Working through a minibinder against a Pseudovibrio N-acetyltransferase domain protein

Target: MSMSVPIDRKATEADLPVLLALEERYMAELEPQHYEHWKKAEAANLRRLTDHLPQTHVVELGEQVVGYCNWGLVRDEPTLLTLYVLQDFRRYGLAARLLELAEEQVTRAGFNRCCFAPVSTHPARVFLERGGYKLVRDDGERLHLLKTW

Starting binder: MPLSEAEEEEVEEEFKEKAEIMFEGGGDVDDVKSYFLYYFSRFYSLNSKDAEEFLEEHREFLEEFRRRQ

In silico complex, binder last:
Amino acid sequence: MSMSVPIDRKATEADLPVLLALEERYMAELEPQHYEHWKKAEAANLRRLTDHLPQTHVVELGEQVVGYCNWGLVRDEPTLLTLYVLQDFRRYGLAARLLELAEEQVTRAGFNRCCFAPVSTHPARVFLERGGYKLVRDDGERLHLLKTW
Amino acid sequence: MPLSEAEEEEVEEEFKEKAEIMFEGGGDVDDVKSYFLYYFSRFYSLNSKDAEEFLEEHREFLEEFRRRQ
């Protein structure tokens, strides 16, 4: 296990391969029912990851990218799209670092709120609730959360 | 929640662009439909009814690609 200090940074185009690999891990763990369809759509997935690069941060431990968060405007609302940290690295506060960076960027973009619709089994669910994300709708698959500041 | 007119135009443009990418990559109509049911749920907050209605409205666009493949 790396004992390095985490490095938070904006993603670049060079990160696209590792972002796709992290998204594959996310899909296999948290959305396995959609994994096969997601996997067949690699070019579309890469295009989507590329489109959101300006709103994407990664966290590194020991020169390994171990997590990322991206956001975008969904129906004109700032919305977290993915917040994911590899399972072996989840006890180091890395999700909190990524969330803070995303929220800072949302604020600089002129908003005072952020949406997120994680699956109910998302490992950061309790953390998100403690961070001020409140349930506004449960659609049976995803919990639609909103934080306002 | 249903799409507004402005949202529908934006979503249609996005849908057609990504569907063409998937067809060029060898995906068939069923692959595209299944992917976009997931995509609309995750990235546009559409329930399955609204997503299915959208896909049905664009059935002829999708079938045009089926005939070309």

The target is an N-acetyltransferase domain-containing protein from Pseudovibrio, possibly just one domain of it. The 69-residue binder meets it mainly through two helices. The first lies along target A41, A43, A44, R47 and R48. The second runs past target H37 and W38 toward Y26, L81, T82 and R142, while the binder's N-terminal end reaches target R75. All structures and binding effects here are computed estimates and would need checking at the bench.

Each mutant is built on the best design so far, the incumbent, and compared with it. Edits always refer to binder residues.

Note on Y35F: predicted binding stays put. Binder Y35, in the second helix, packs against target A41 and A44 and hydrogen bonds to target N45. Phenylalanine keeps the packing but has no hydroxyl for the bond, which suggests the ring does most of the work. The incumbent keeps Y35.

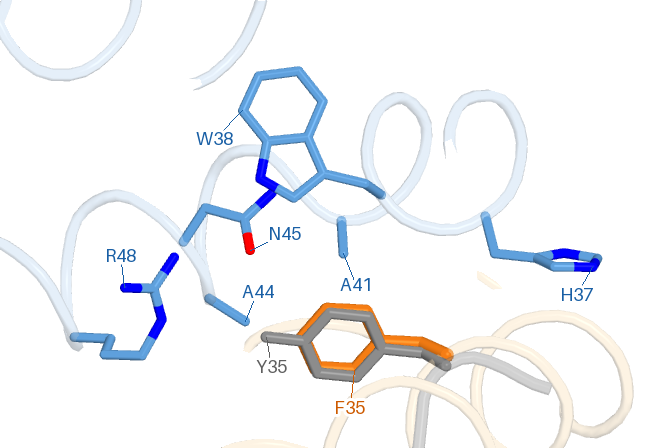
Y35F near target A41, A44 and N45, with the old side chain gray, the new one orange and target residues blue. Dashes in these pictures mark polar contacts in a single prediction; a bond that most other predictions lack is treated as absent in the text.

So, S34E versus the incumbent: the mutant is predicted to bind tighter. Both serine and glutamate rest against target H37, and binder K18 picks up a contact with target R47. Glutamate has more reach and suits a helix better than serine, which may help, but the contacts hardly explain the gain. S34E is carried forward.

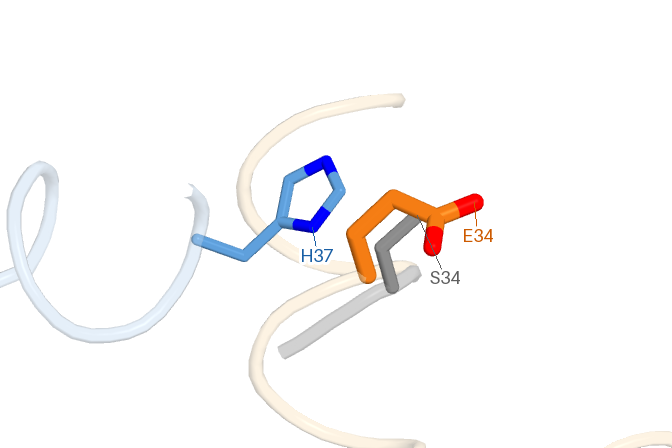
S34E beside target H37.

As for E7Y + I21Y + Y38H, the binder is expected to bind far worse, and the model cannot place it with confidence. The edits remove a salt bridge to target R75, put a bulky ring where isoleucine meets target A43, and shrink the aromatic lying against target M27, H34 and W38. Any of these could be responsible.

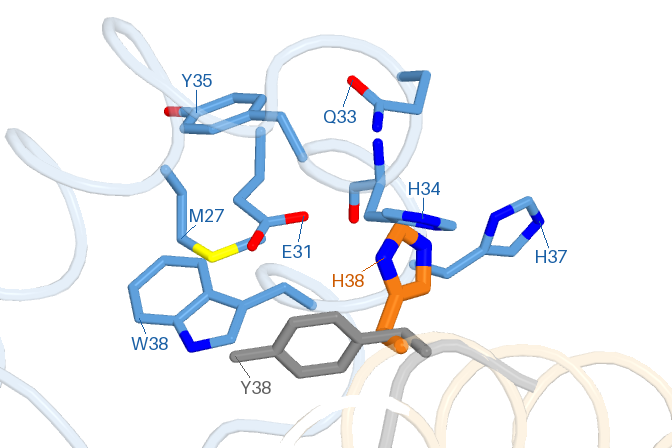
Y38H laid onto the earlier design's pose, near target M27, H34 and W38.

With I21M + Y39F + F43I, predicted engagement with the target fades sharply. Binder M21 reaches target R47 as well as A43, and binder F39 touches target W38 as well as R48. But binder I43 only grazes the target, where phenylalanine sat against target R48 and L81, and hydrogen bonds to target N45 and R142 disappear. Losing that ring is my main suspect, though the edits aren't separated.

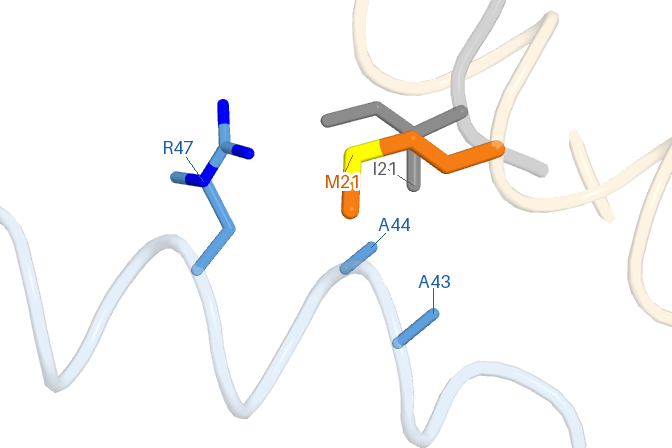
I21M with target A43, A44 and R47.

E34D + F43L behaves in the model as a badly compromised binder, with no reliable docked position. Aspartate shortens the side chain at target H37 and is a poorer helix former. Leucine stays hydrophobic but offers target R48 and L81 no flat aromatic face. Both edits look conservative, yet the pair is not tolerated.

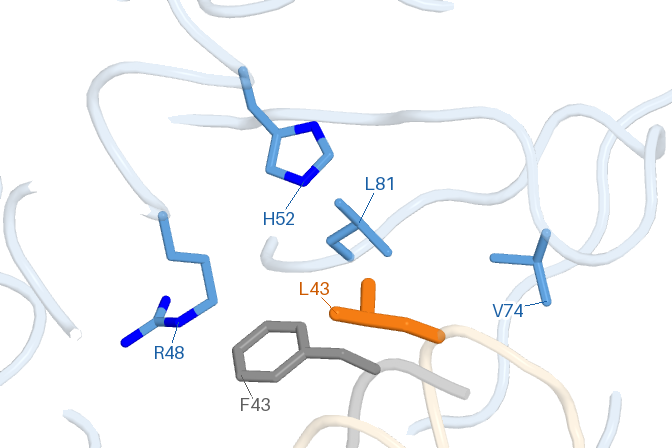
F43L among target R48, H52, V74 and L81.

Note on M1Y + E7W + F43D: predicted binding goes down steeply, and no trustworthy complex emerges. Binder M1 bonds to target R75 through its backbone, so its side chain may matter little. The other edits give up the salt bridge to that arginine and put a charge beside hydrophobic target L81, both plausible costs.

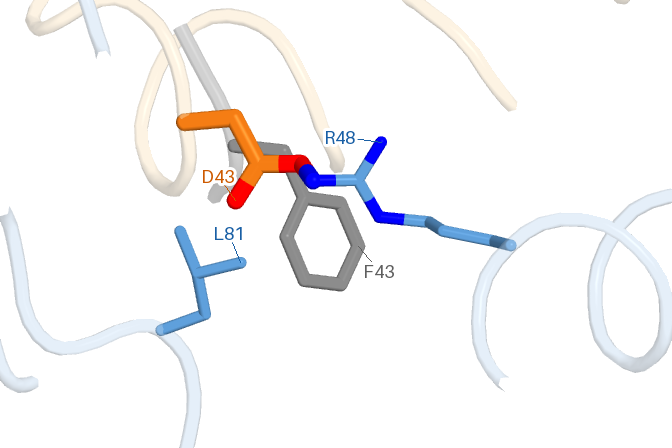
F43D with target R48 and L81.

So, E7Y + R42E + F43W against the incumbent: the mutant is predicted to bind far more weakly, with its placement uncertain. Binder R42 lies against target Y26 and R142 and hydrogen bonds to target T82. Glutamate reverses its charge close to target E31, which could be repulsive. The larger ring at binder position 43 and the lost acid at 7 may add to the damage.

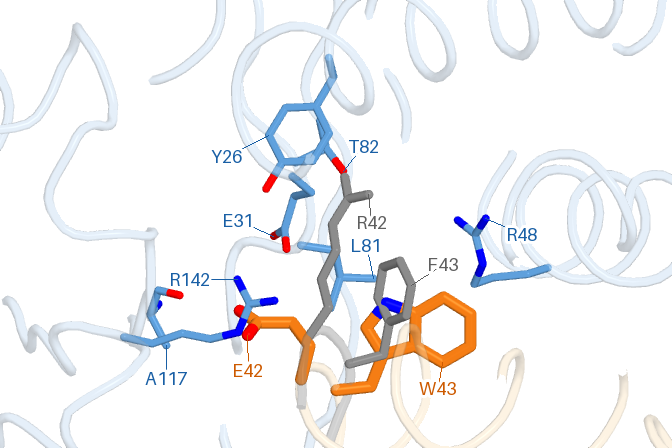
R42E + F43W laid onto the earlier design's pose, near target Y26, E31, R48, L81 and T82.

As for Y38W + R42K, the binder ends up binding better in the prediction. Tryptophan keeps the packing on target M27, H34 and W38, extends to target R48, and hydrogen bonds to target E31. Lysine forms a salt bridge with that same glutamate and hydrogen bonds to target Y26, T82 and the L81 backbone, although it sits near the like charge of target R142. Binder F43 also gains target H52.

A broader ring and a compact donor group seem to suit this mixed hydrophobic and polar patch. The credit belongs to the pair, and both edits join the incumbent.

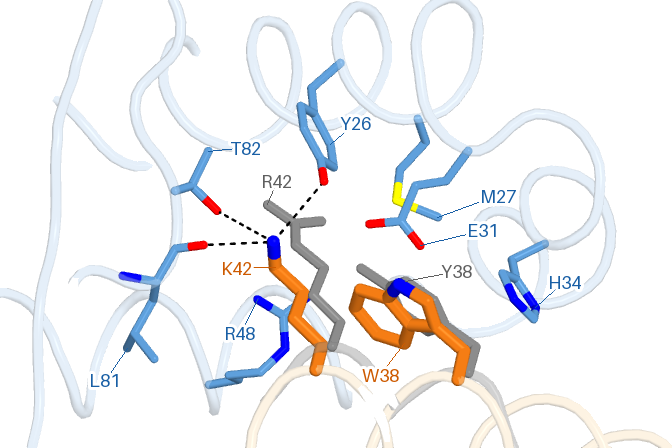
Y38W + R42K with target Y26, M27, E31, H34, R48, L81 and T82.

With L3E + F43Y, engagement likely fades. Tyrosine hydrogen bonds to target R48 and still packs there and on L81, but loses target H52. In the N-terminal loop, glutamate gives up leucine's faint touch on target R75, whose backbone partners shift from binder P2 to Y44. The added hydroxyl may fit poorly, but either edit could contribute.

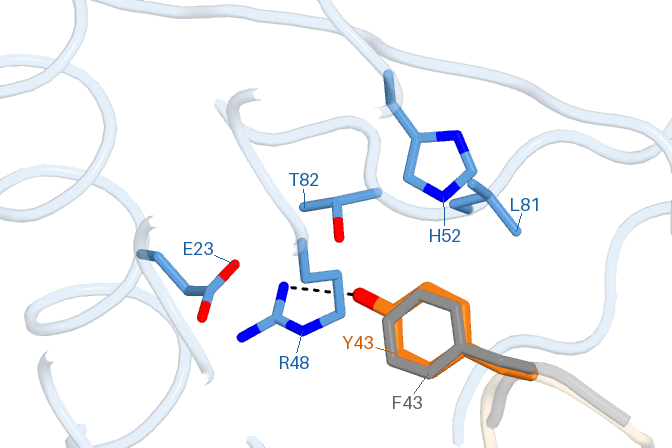
F43Y near target R48, H52 and L81.

G25Q behaves in the model as the incumbent's equal. Glycine, in the first helix, has no lasting contact, whereas glutamine leans on target A43. That added touch is apparently too little to matter here, and G25 stays.

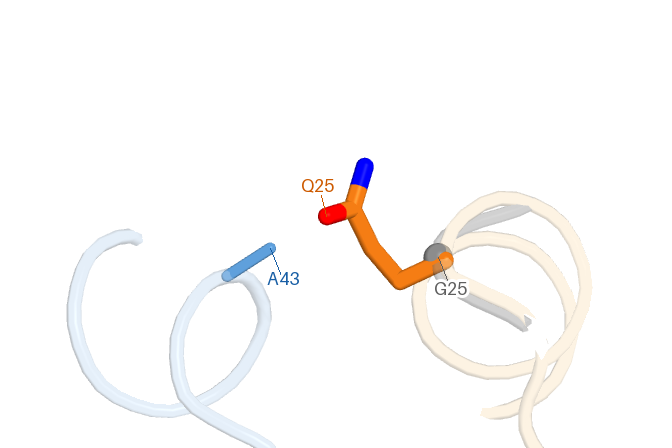
G25Q next to target A43.

Note on M1Q + S4D + E17D: computed binding holds level. Binder Q1 loses methionine's packing but keeps the backbone bond to target R75, and position 4 only brushes that residue before and after. Binder D17 preserves the salt bridge to target R47, so the shorter acid seems adequate. None is adopted.

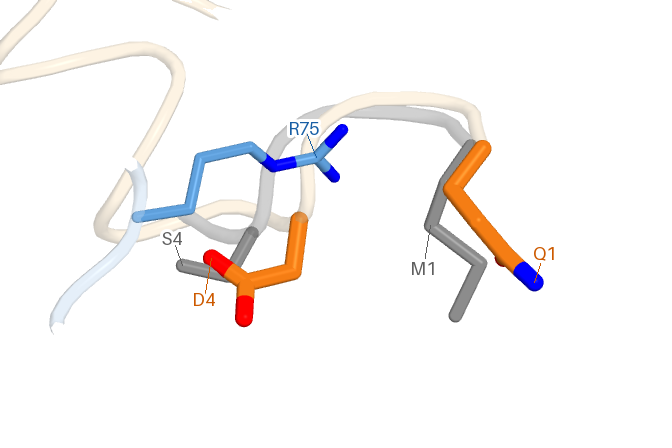
M1Q + S4D near target R75.

So, F43G versus the incumbent: the mutant is predicted to bind more weakly. Removing the side chain loses the packing on target R48, H52 and L81, leaving a faint touch on target V74, and binder Y35 loses contact with target W38. This edit stands alone, so it is direct evidence for phenylalanine here. Glycine may also loosen the helix.

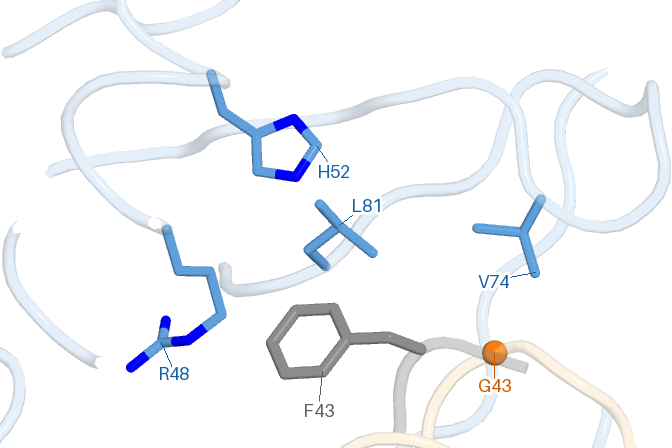
F43G with target R48, H52, V74 and L81.

As for E7R + S41Y + S45N, the binder is expected to bind worse. Binder R7 swaps the salt bridge with target R75 for one with D76, Y41 bonds to target D139 and packs on E141 and R142, and N45 makes a backbone bond to target R75. Meanwhile binder W38 loses target R48, and binder K42 loses its bond to target T82. The new peripheral contacts may come at the expense of the central fit.

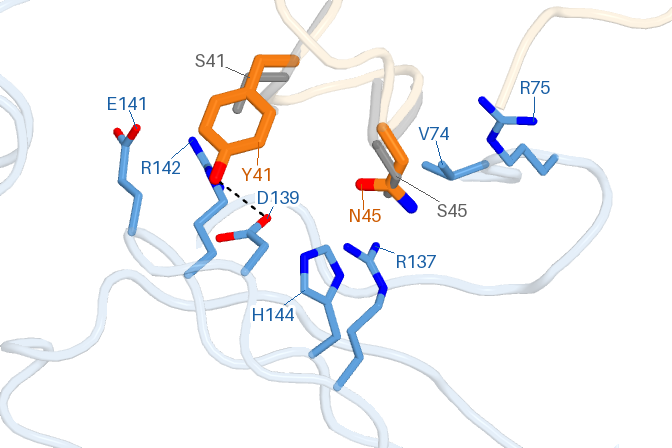
S41Y + S45N near target R75, D139, E141 and R142.

With E7D + E34D + K42L, predicted engagement drops away heavily and the model finds no convincing arrangement. The acids facing target R75 and H37 both get shorter. Leucine also cannot supply lysine's bonds to target Y26, E31 and T82, which looks costly but isn't isolated here.

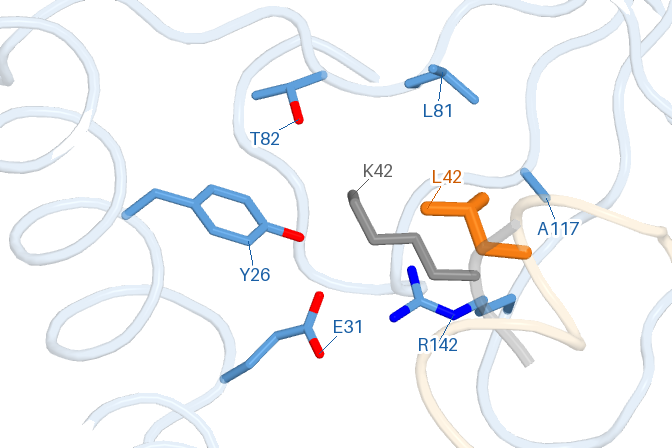
K42L among target Y26, E31, L81, T82 and R142.

E34T + W38S + K42Y comes out in the model as a severely compromised binder, again without a dependable pose. Serine removes the broad ring against target M27, H34 and W38, tyrosine removes the charge facing target E31, and threonine replaces the glutamate at target H37. Much of the second helix's binding face changes at once, so blame can't be divided.

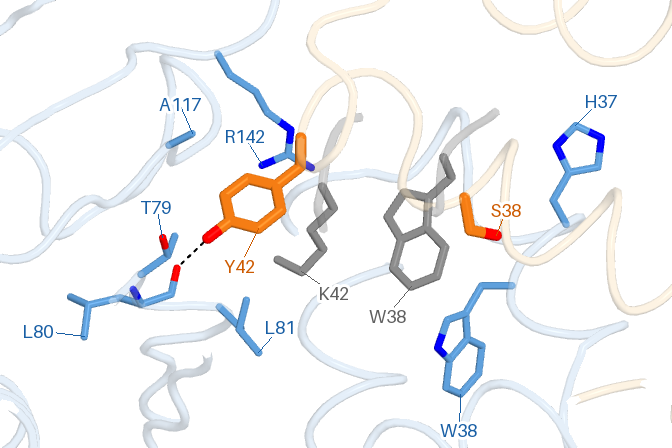
K42Y + W38S near target H37, W38, L81 and R142.

Note on K42I: predicted binding goes down. Isoleucine packs on target L81 and R142 but makes none of lysine's polar bonds, and binder W38 loses its bond to target E31. New contacts from binder S41 to target R142 and binder S48 to target E141 don't compensate. I infer that this spot wants a positively charged donor, even with an arginine nearby.

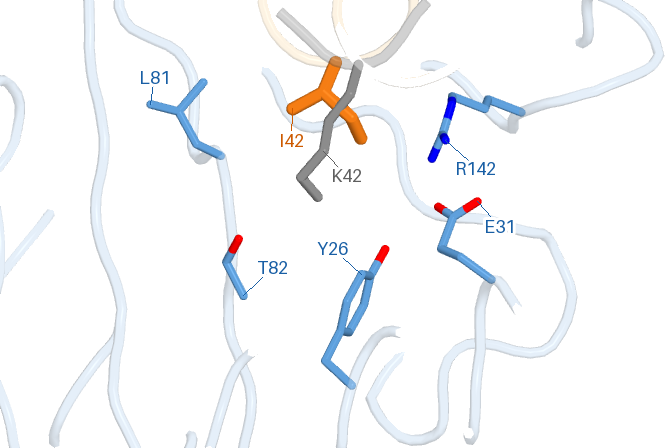
K42I with target Y26, E31, L81, T82 and R142.

So, K18L + G25Q + G27L against the incumbent: the mutant is predicted to bind tighter. Binder L18 gives up a salt bridge to target D51 but packs on target A44, R47 and R48. Binder Q25 lies against target A43 and bonds to its backbone. In the connecting loop, L27 covers target K40 and A41, where glycine made no stable contact, and binder D31 settles against target H37 and K40.

Alanines and the carbon stems of basic residues make a reasonable surface for leucine. G25Q alone made no difference, which points toward the leucines or the combination. All three edits are carried forward.

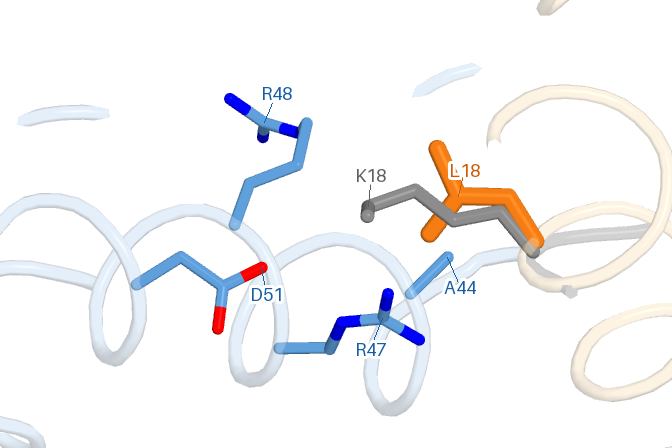
K18L with target A44, R47, R48 and D51.

As for L3E, the binder is expected to bind about as well as before. Glutamate replaces leucine's packing on target R75 with a salt bridge, but binder E7 loses its own bridge and sits near the like charge of target D76. Binder P2 loses its backbone bond too. The arginine seems simply to change partners, and L3 stays.

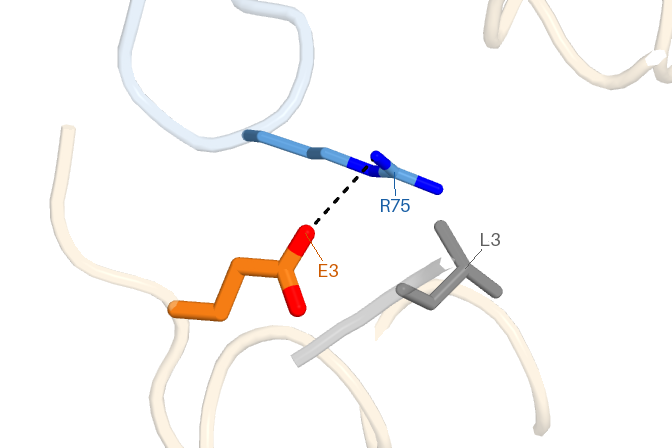
L3E beside target R75, with the old binder laid onto the new pose.

The best design overall is K18L + G25Q + G27L + S34E + Y38W + R42K. It has a confidently modelled interface and is predicted to bind far better than the start.

Final binder: MPLSEAEEEEVEEEFKELAEIMFEQGLDVDDVKEYFLWYFSKFYSLNSKDAEEFLEEHREFLEEFRRRQ

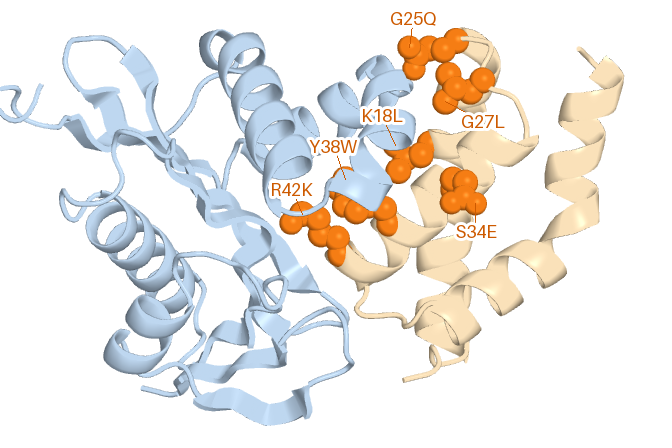
The whole final complex, target pale blue and binder pale orange, with side chains that differ from the start as orange spheres.

For this target, the predictions favor an interface centered on the binder's second helix. That means phenylalanine at 43 against target R48, H52 and L81, a large aromatic at 38 against target M27, H34 and W38, and a positive hydrogen bond donor at 42 among target Y26, E31 and T82. Tryptophan at 38 with lysine at 42 is the best pairing tried. Glutamate beats serine at binder position 34, and either tyrosine or phenylalanine serves at 35.

Around that center, they favor covering target K40 through R48 with leucines at binder positions 18 and 27, accompanied by glutamine at 25. Keep acids at 7 and 17 for target R75 and R47, though neither was tested alone, and expect some freedom in the N-terminal loop. Avoid removing the ring at 43, putting a hydrophobic residue at 42, or adding peripheral bonds that disturb the central contacts.